# Nanobody variants against ThiS

The target was the bacterial thiamine biosynthesis protein ThiS: MITVNNRDQLDWTENMTVRDILKLMGHTYSLITVTVNDQLVEDEDYDSFIVPDHAFVSVFHLAHGG

The starting nanobody, numbered sequentially rather than by an antibody scheme, was: EVQLVESGGRLVRTGGSLRLSCAASGFTSSNYAIGWFRQAPGKEREVVAAIFSDGGSTWHADFVKGRFTISRDNAKNTVYLQMNSLKPEDTAVYYCAASERIYYISERGYTYWGQGTQVTVSS

The predicted pose of the binder on its target:
Amino acid sequence: MITVNNRDQLDWTENMTVRDILKLMGHTYSLITVTVNDQLVEDEDYDSFIVPDHAFVSVFHLAHGG
Amino acid sequence: EVQLVESGGRLVRTGGSLRLSCAASGFTSSNYAIGWFRQAPGKEREVVAAIFSDGGSTWHADFVKGRFTISRDNAKNTVYLQMNSLKPEDTAVYYCAASERIYYISERGYTYWGQGTQVTVSS
């Protein structure tokens, strides 16, 4: 079980990556900030960062007028 | 200083089993990963399996799933790769590597490397 944004819970699966979390959440935007257990995950690492069971994941869309 | 020493590589027949060992020491952080990588002649090095310092979470590449198992003996500071049902395509130099960032499986995150141990699988 993985907790996202202190609200949603997702079933954990073996070898689950940050990319898998984003797909399950339906994210299609490129301007987001992701942390796993308070570790920042760069977008180039989404396919190679493994999310542990019971992790706390934060996904935030960057809001700016630029 | 992180030090990694691999052992256990040898010639085995197709279908055989082999256990590789990686003696790992010198970590100053509680957050790290230890992974096995392999490089066959003429190919790029690829991640095989990883084990993480969070109490033993593991990752295995799809091409070895069900055949290889990574494990750790904390009392001996040793990480193992148990390889079963070996195939000729598993022939490679196997490297133990370490990252000071937990949960990464990309080579670019691994900064400490052992010398490699040769595994050869014959028909």

All structures and binding outcomes here were predicted by computation, and none was measured.

1. The W59→L/I105→Y form of the binder was predicted to grip the target less tightly than the starting design, which served as the initial reference. W59 in CDR2 had rested against target N15 and I50, while I105 in CDR3 had packed against target S48 and I50 and shared a backbone hydrogen bond with that serine. The variant could not be placed reliably on the target. Shrinking one side chain and enlarging the other may have spoiled the fit around target I50, though either mutation could have been responsible.

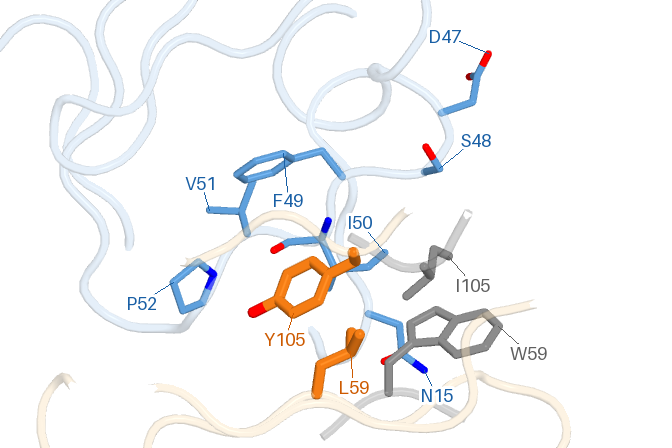
W59→L/I105→Y near target N15, S48 and I50, with old side chains in gray, new ones in orange and target residues in blue. In every panel, a dashed line is a polar contact in that particular model; the description keeps to bonds found in a majority of the models.

2. Computationally, the binder carrying R108→K bound comparably to the reference. The CDR3 arginine had formed salt bridges with E44 and D45 on a target helix. Lysine kept both and gave up only the packing against E44, suggesting that positive charge mattered more here than exact shape. The reference kept its arginine.

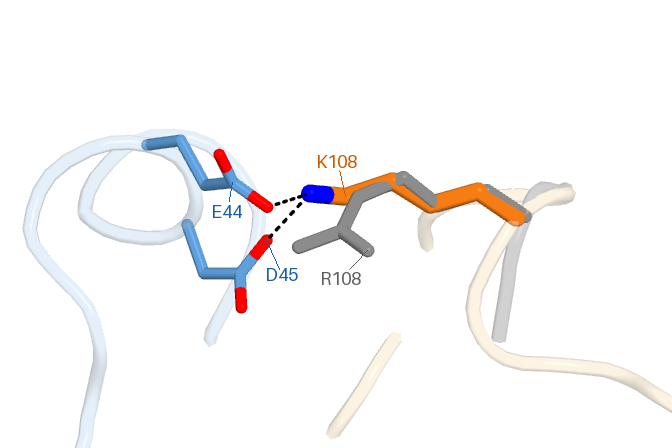
R108→K beside target E44 and D45.

3. Variant D54→L behaved as a compromised binder in the predictions. D54 in CDR2 had only grazed target P52, and the leucine version had no dependable binding mode. So faint a contact does not explain the loss.

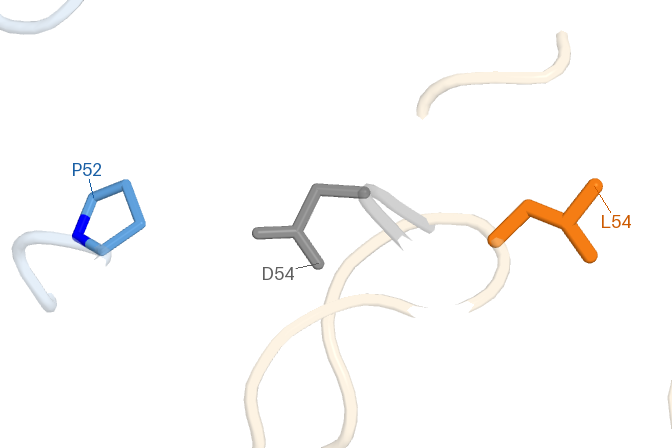
D54→L near target P52, with the variant laid onto the earlier design's pose.

4. For the I105→T variant, predicted affinity stayed level with the reference. Threonine, branched like isoleucine, preserved the backbone hydrogen bond with target S48 and the packing against target I50. Packing against target S48 gave way to new hydrogen bonds to it from binder T105 and S106, and binder R108 settled against target D45. However, framework residue H60 lost its hydrogen bond to target N15. The gains and losses apparently balanced, and the mutation was not kept.

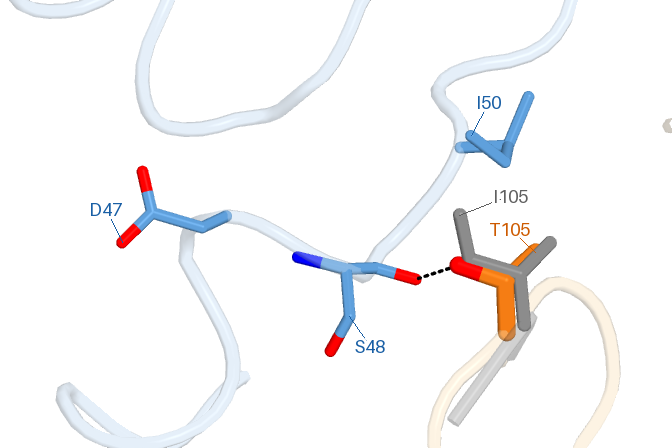
I105→T with target D47, S48 and I50.

5. S57→I/R108→Y probably left the binder holding the target less tightly, according to the calculations. S57 in CDR2 had only brushed target P52, whereas binder R108 had paired with the acidic helix. Tyrosine cannot form those salt bridges, which is a plausible cause, but no trustworthy complex emerged and neither mutation was tried alone.

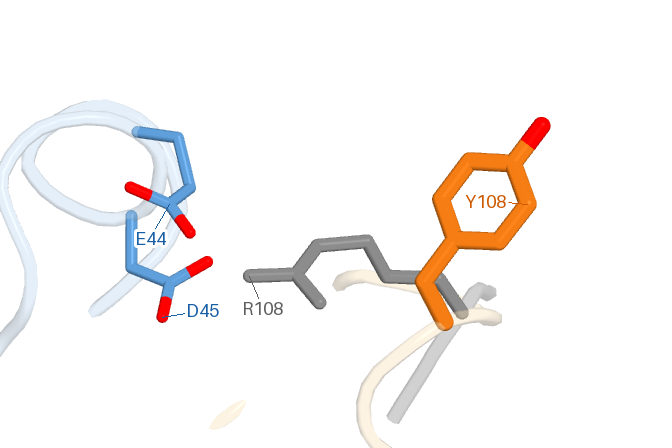
R108→Y beside target E44 and D45.

6. The Y103→W/I105→T form gripped the target less tightly in the modelling, and its placement was uncertain. Y103 in CDR3 had lain against target F49 and P52, with its backbone hydrogen-bonded to that of target I50. Since I105→T alone had been neutral, suspicion fell on the tryptophan, whose larger ring may not have fitted this surface.

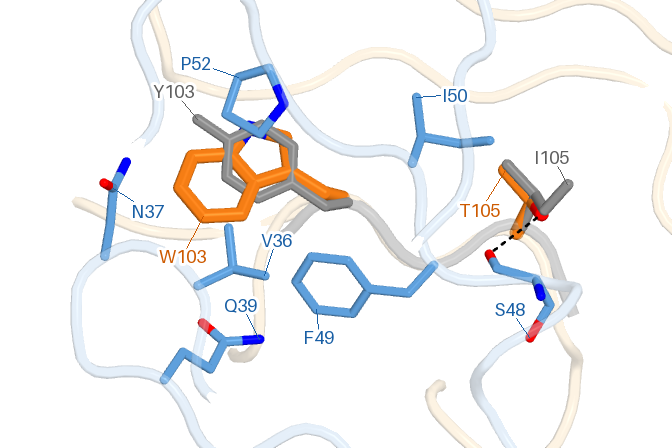
Y103→W/I105→T among target residues including S48, F49, I50 and P52.

7. Computationally, the binder carrying S106→F bound unfavorably compared with the reference. This CDR3 serine had made only glancing contact with target S48, but it sat next to the backbone hydrogen bond made by binder I105. A phenyl ring may have crowded that close approach, although there was no reliable structure to confirm it.

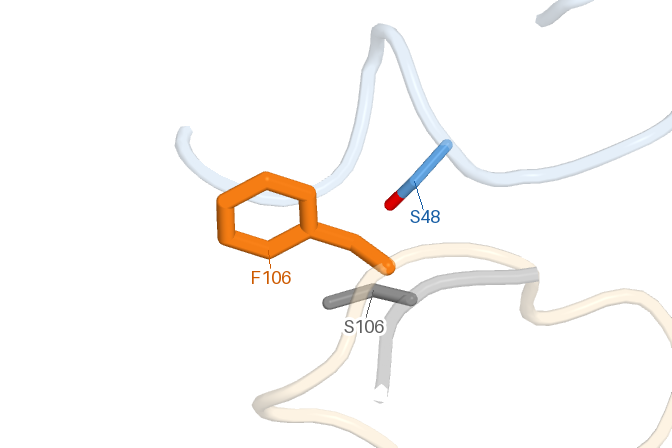
S106→F next to target S48.

8. Variant I102→P was modelled as a compromised binder, with no well-defined position on the target. I102 in CDR3 had only skimmed target Q39 and F49. Proline restricts the backbone and removes its amide hydrogen, so it may have distorted the stretch that presented binder Y103 and Y104 to target F49.

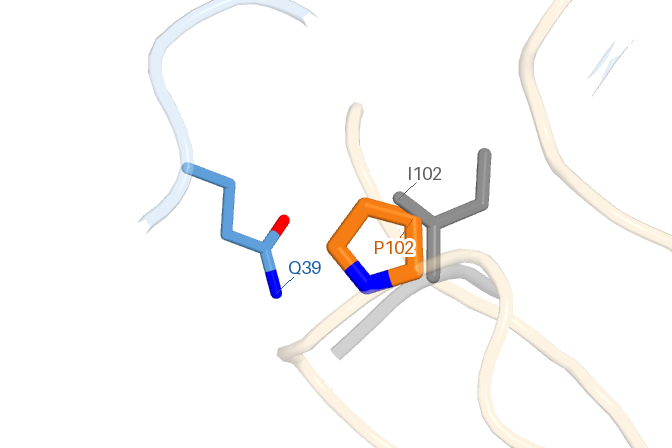
I102→P near target Q39.

9. For the S106→Y variant, predicted affinity fell relative to the reference. As with phenylalanine, replacing the small serine beside target S48 left no convincing complex. The hydroxyl on tyrosine did not rescue the ring, which pointed to bulk as the likely problem.

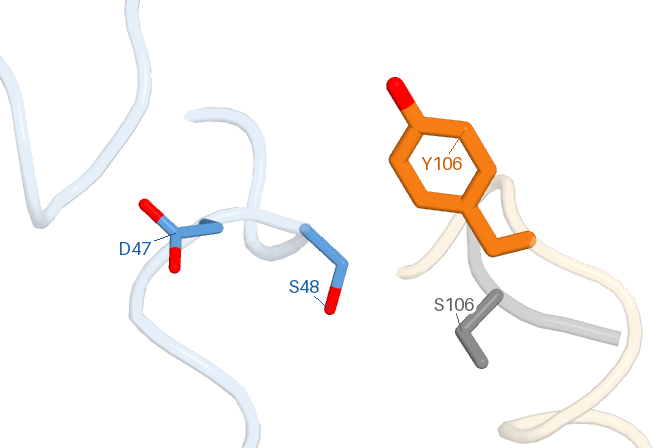
S106→Y beside target D47 and S48.

10. F52→I/Y103→I was expected to leave the binder attached less tightly. F52 in CDR2 had covered target I50, and binder Y103 had covered target F49 and P52 on either side of it. Shorter, branched side chains probably could not replace those broad aromatic faces. The variant's binding mode was unresolved, as was each mutation's share of the loss.

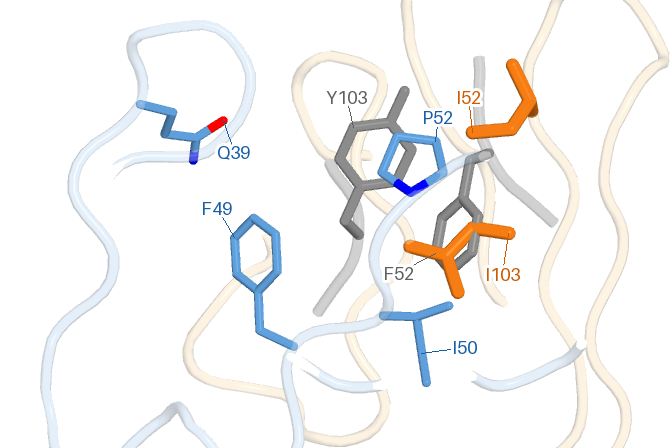
F52→I/Y103→I with target Q39, F49, I50 and P52.

11. The T58→G form was predicted to grip the target more tightly, and it became the reference. T58 in CDR2 had scarcely reached target N15, and glycine made no persistent contact, so direct interactions do not account for the gain. Removing threonine may have let the backbone beside binder W59 settle more comfortably.

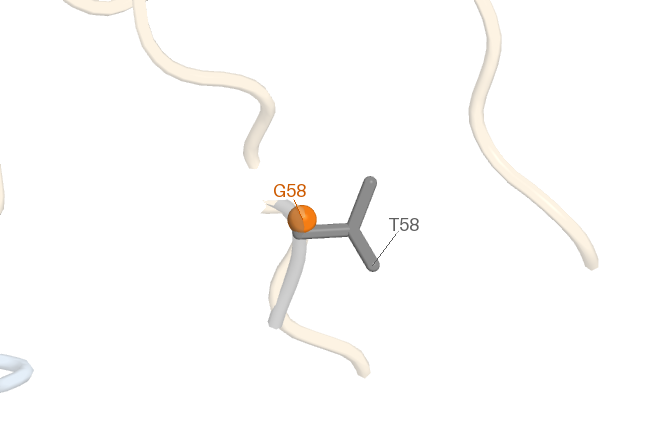
T58→G, with no target residue close enough to be drawn.

12. Computationally, the binder carrying D54→N bound unfavorably compared with the new reference and could not be positioned with confidence. Asparagine is close to aspartate in size but has no charge. Taken with the leucine result, this suggested that the carboxylate mattered, perhaps for the shape of CDR2, since its contact with target P52 had been minimal.

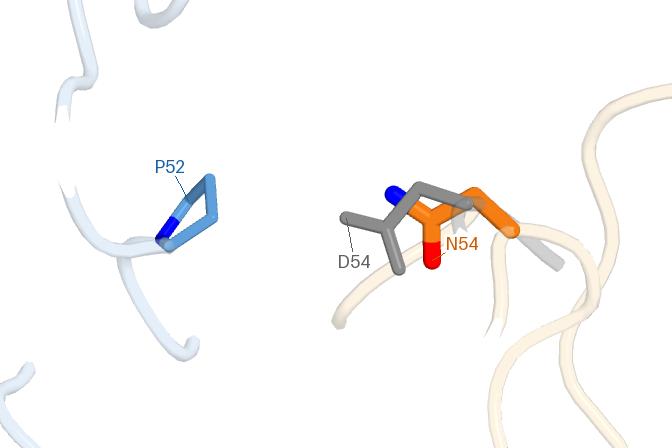
D54→N near target P52.

13. Variant E100→S behaved as a severely compromised binder in the predictions. E100 in CDR3 had no lasting contact with the target, yet without it no credible complex was found. The interface offers no explanation, though the glutamate may have supported the loop from within the nanobody.

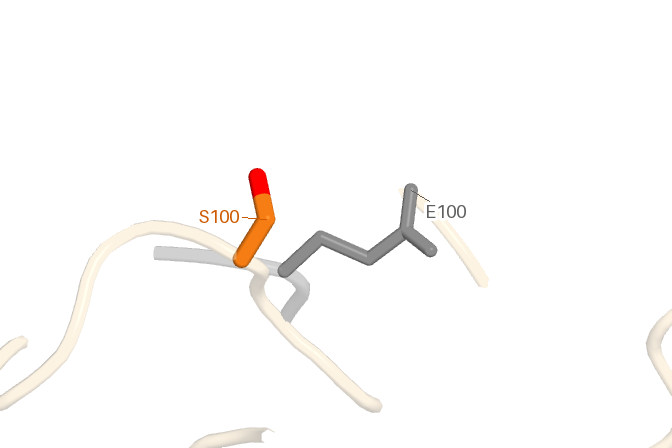
E100→S, with no target residue near enough to show.

14. For the G109→Y variant, predicted affinity rose sharply, making it the reference with G58 retained. The CDR3 glycine had offered the target no steady contact. Tyrosine both packed against target D45 and hydrogen-bonded to it, as suits a side chain with a broad ring and a hydroxyl donor. This added hold on the helix seemingly far outweighed the loss of a backbone hydrogen bond from binder I102 to target Q39.

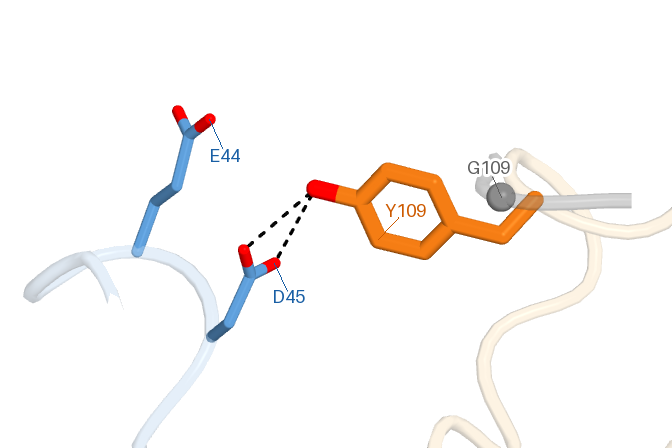
G109→Y beside target E44 and D45.

15. W59→Q probably left the binder holding on less tightly, the calculations indicated. Glutamine made a backbone hydrogen bond to target N15, and binder R108 gained a salt bridge to target E44 relative to the current reference. However, the tryptophan's packing against target N15 and I50 disappeared, along with the bond from binder H60 to N15. The new polar contacts appeared to be a poor trade for the large ring.

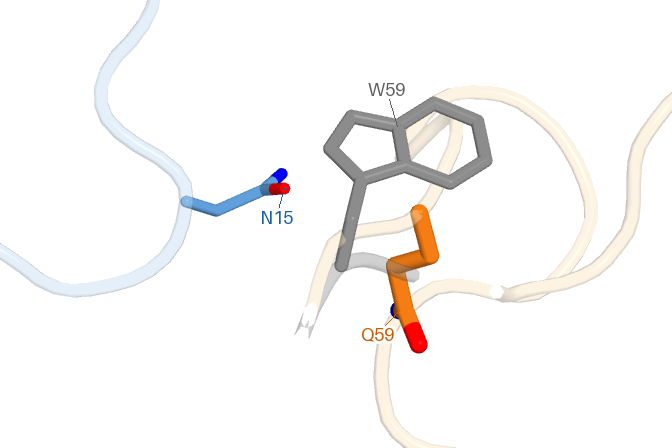
W59→Q near target N15, with the old binder laid onto the new pose.

16. The S57→T/G58→E form was predicted to grip the target more tightly, and both mutations joined Y109 in the reference. Binder S57 had only brushed target P52, whereas threonine, with its extra methyl group, packed against the proline. Binder E58 stayed at the fringe of target N15 and I50, much like glycine in the preceding reference. The added packing is a plausible explanation, but neither mutation was tested separately.

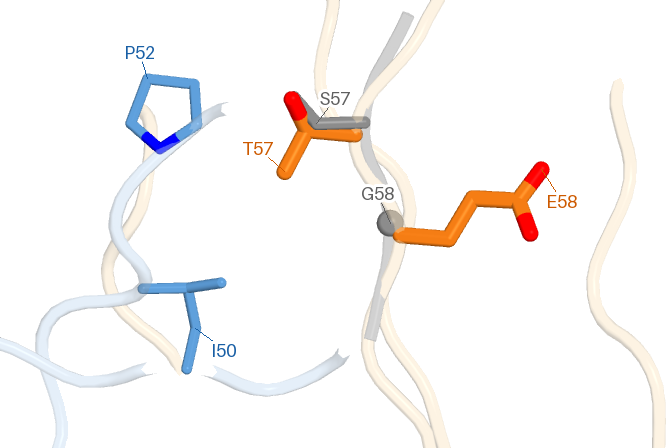
S57→T/G58→E with target I50 and P52.

17. Computationally, the binder carrying W59→D bound very unfavorably compared with the reference. The ring that had spanned target N15 and I50 became a short, charged side chain, and no reliable binding mode remained. As with glutamine, lost packing was the likely cost, perhaps compounded by placing a charge near the hydrophobic target I50.

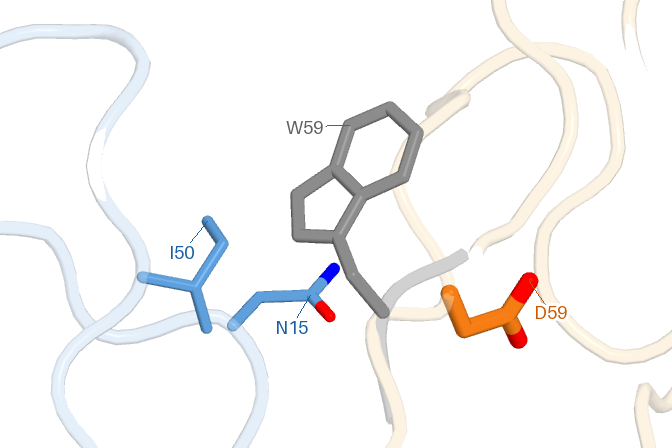
W59→D near target N15 and I50, with the variant laid onto the earlier design's pose.

The best design overall was variant 16, which differed from the start by S57→T/T58→E/G109→Y. It was predicted to bind far better than the starting nanobody, and its interface was modelled with confidence.

Its sequence was: EVQLVESGGRLVRTGGSLRLSCAASGFTSSNYAIGWFRQAPGKEREVVAAIFSDGGTEWHADFVKGRFTISRDNAKNTVYLQMNSLKPEDTAVYYCAASERIYYISERYYTYWGQGTQVTVSS

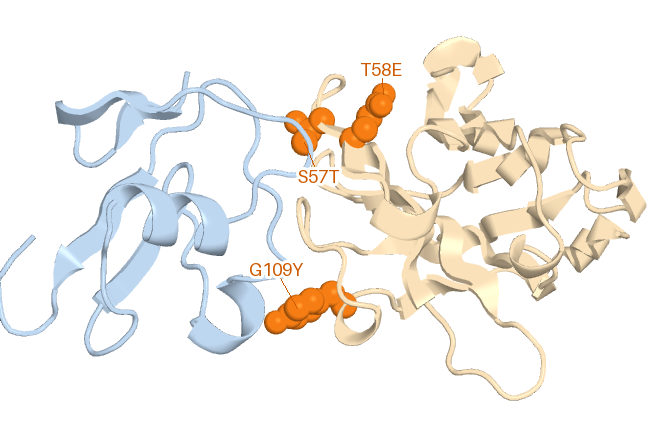
The whole final complex, with the target in pale blue, the binder in pale orange and the side chains that differ from the start as orange spheres.

The predictions favored a binder that gripped the target's loop residues S48, F49, I50 and P52 through backbone pairing and mostly aromatic packing. Binder Y103 and I105 supplied the backbone hydrogen bonds, while binder F52, W59 and I105 gathered around target I50. Binder Y103 and Y104 covered target F49, binder Y103 and T57 met target P52, and binder W59 and H60 held target N15. Position 59 did best with tryptophan, and position 105 accepted either isoleucine or threonine. At the target's acidic helix, the preference was for a positive side chain at binder position 108 and a tyrosine at 109, both engaging target D45 alongside binder Y104.

The binder changes to avoid, by the same predictions, were smaller polar residues at 59, aromatic bulk at 106 and proline at 102. Replacing F52 or Y103 also looked risky, although that evidence came only from paired mutations. Binder D54 and E100 were best left in place, even though they made little or no contact with ThiS.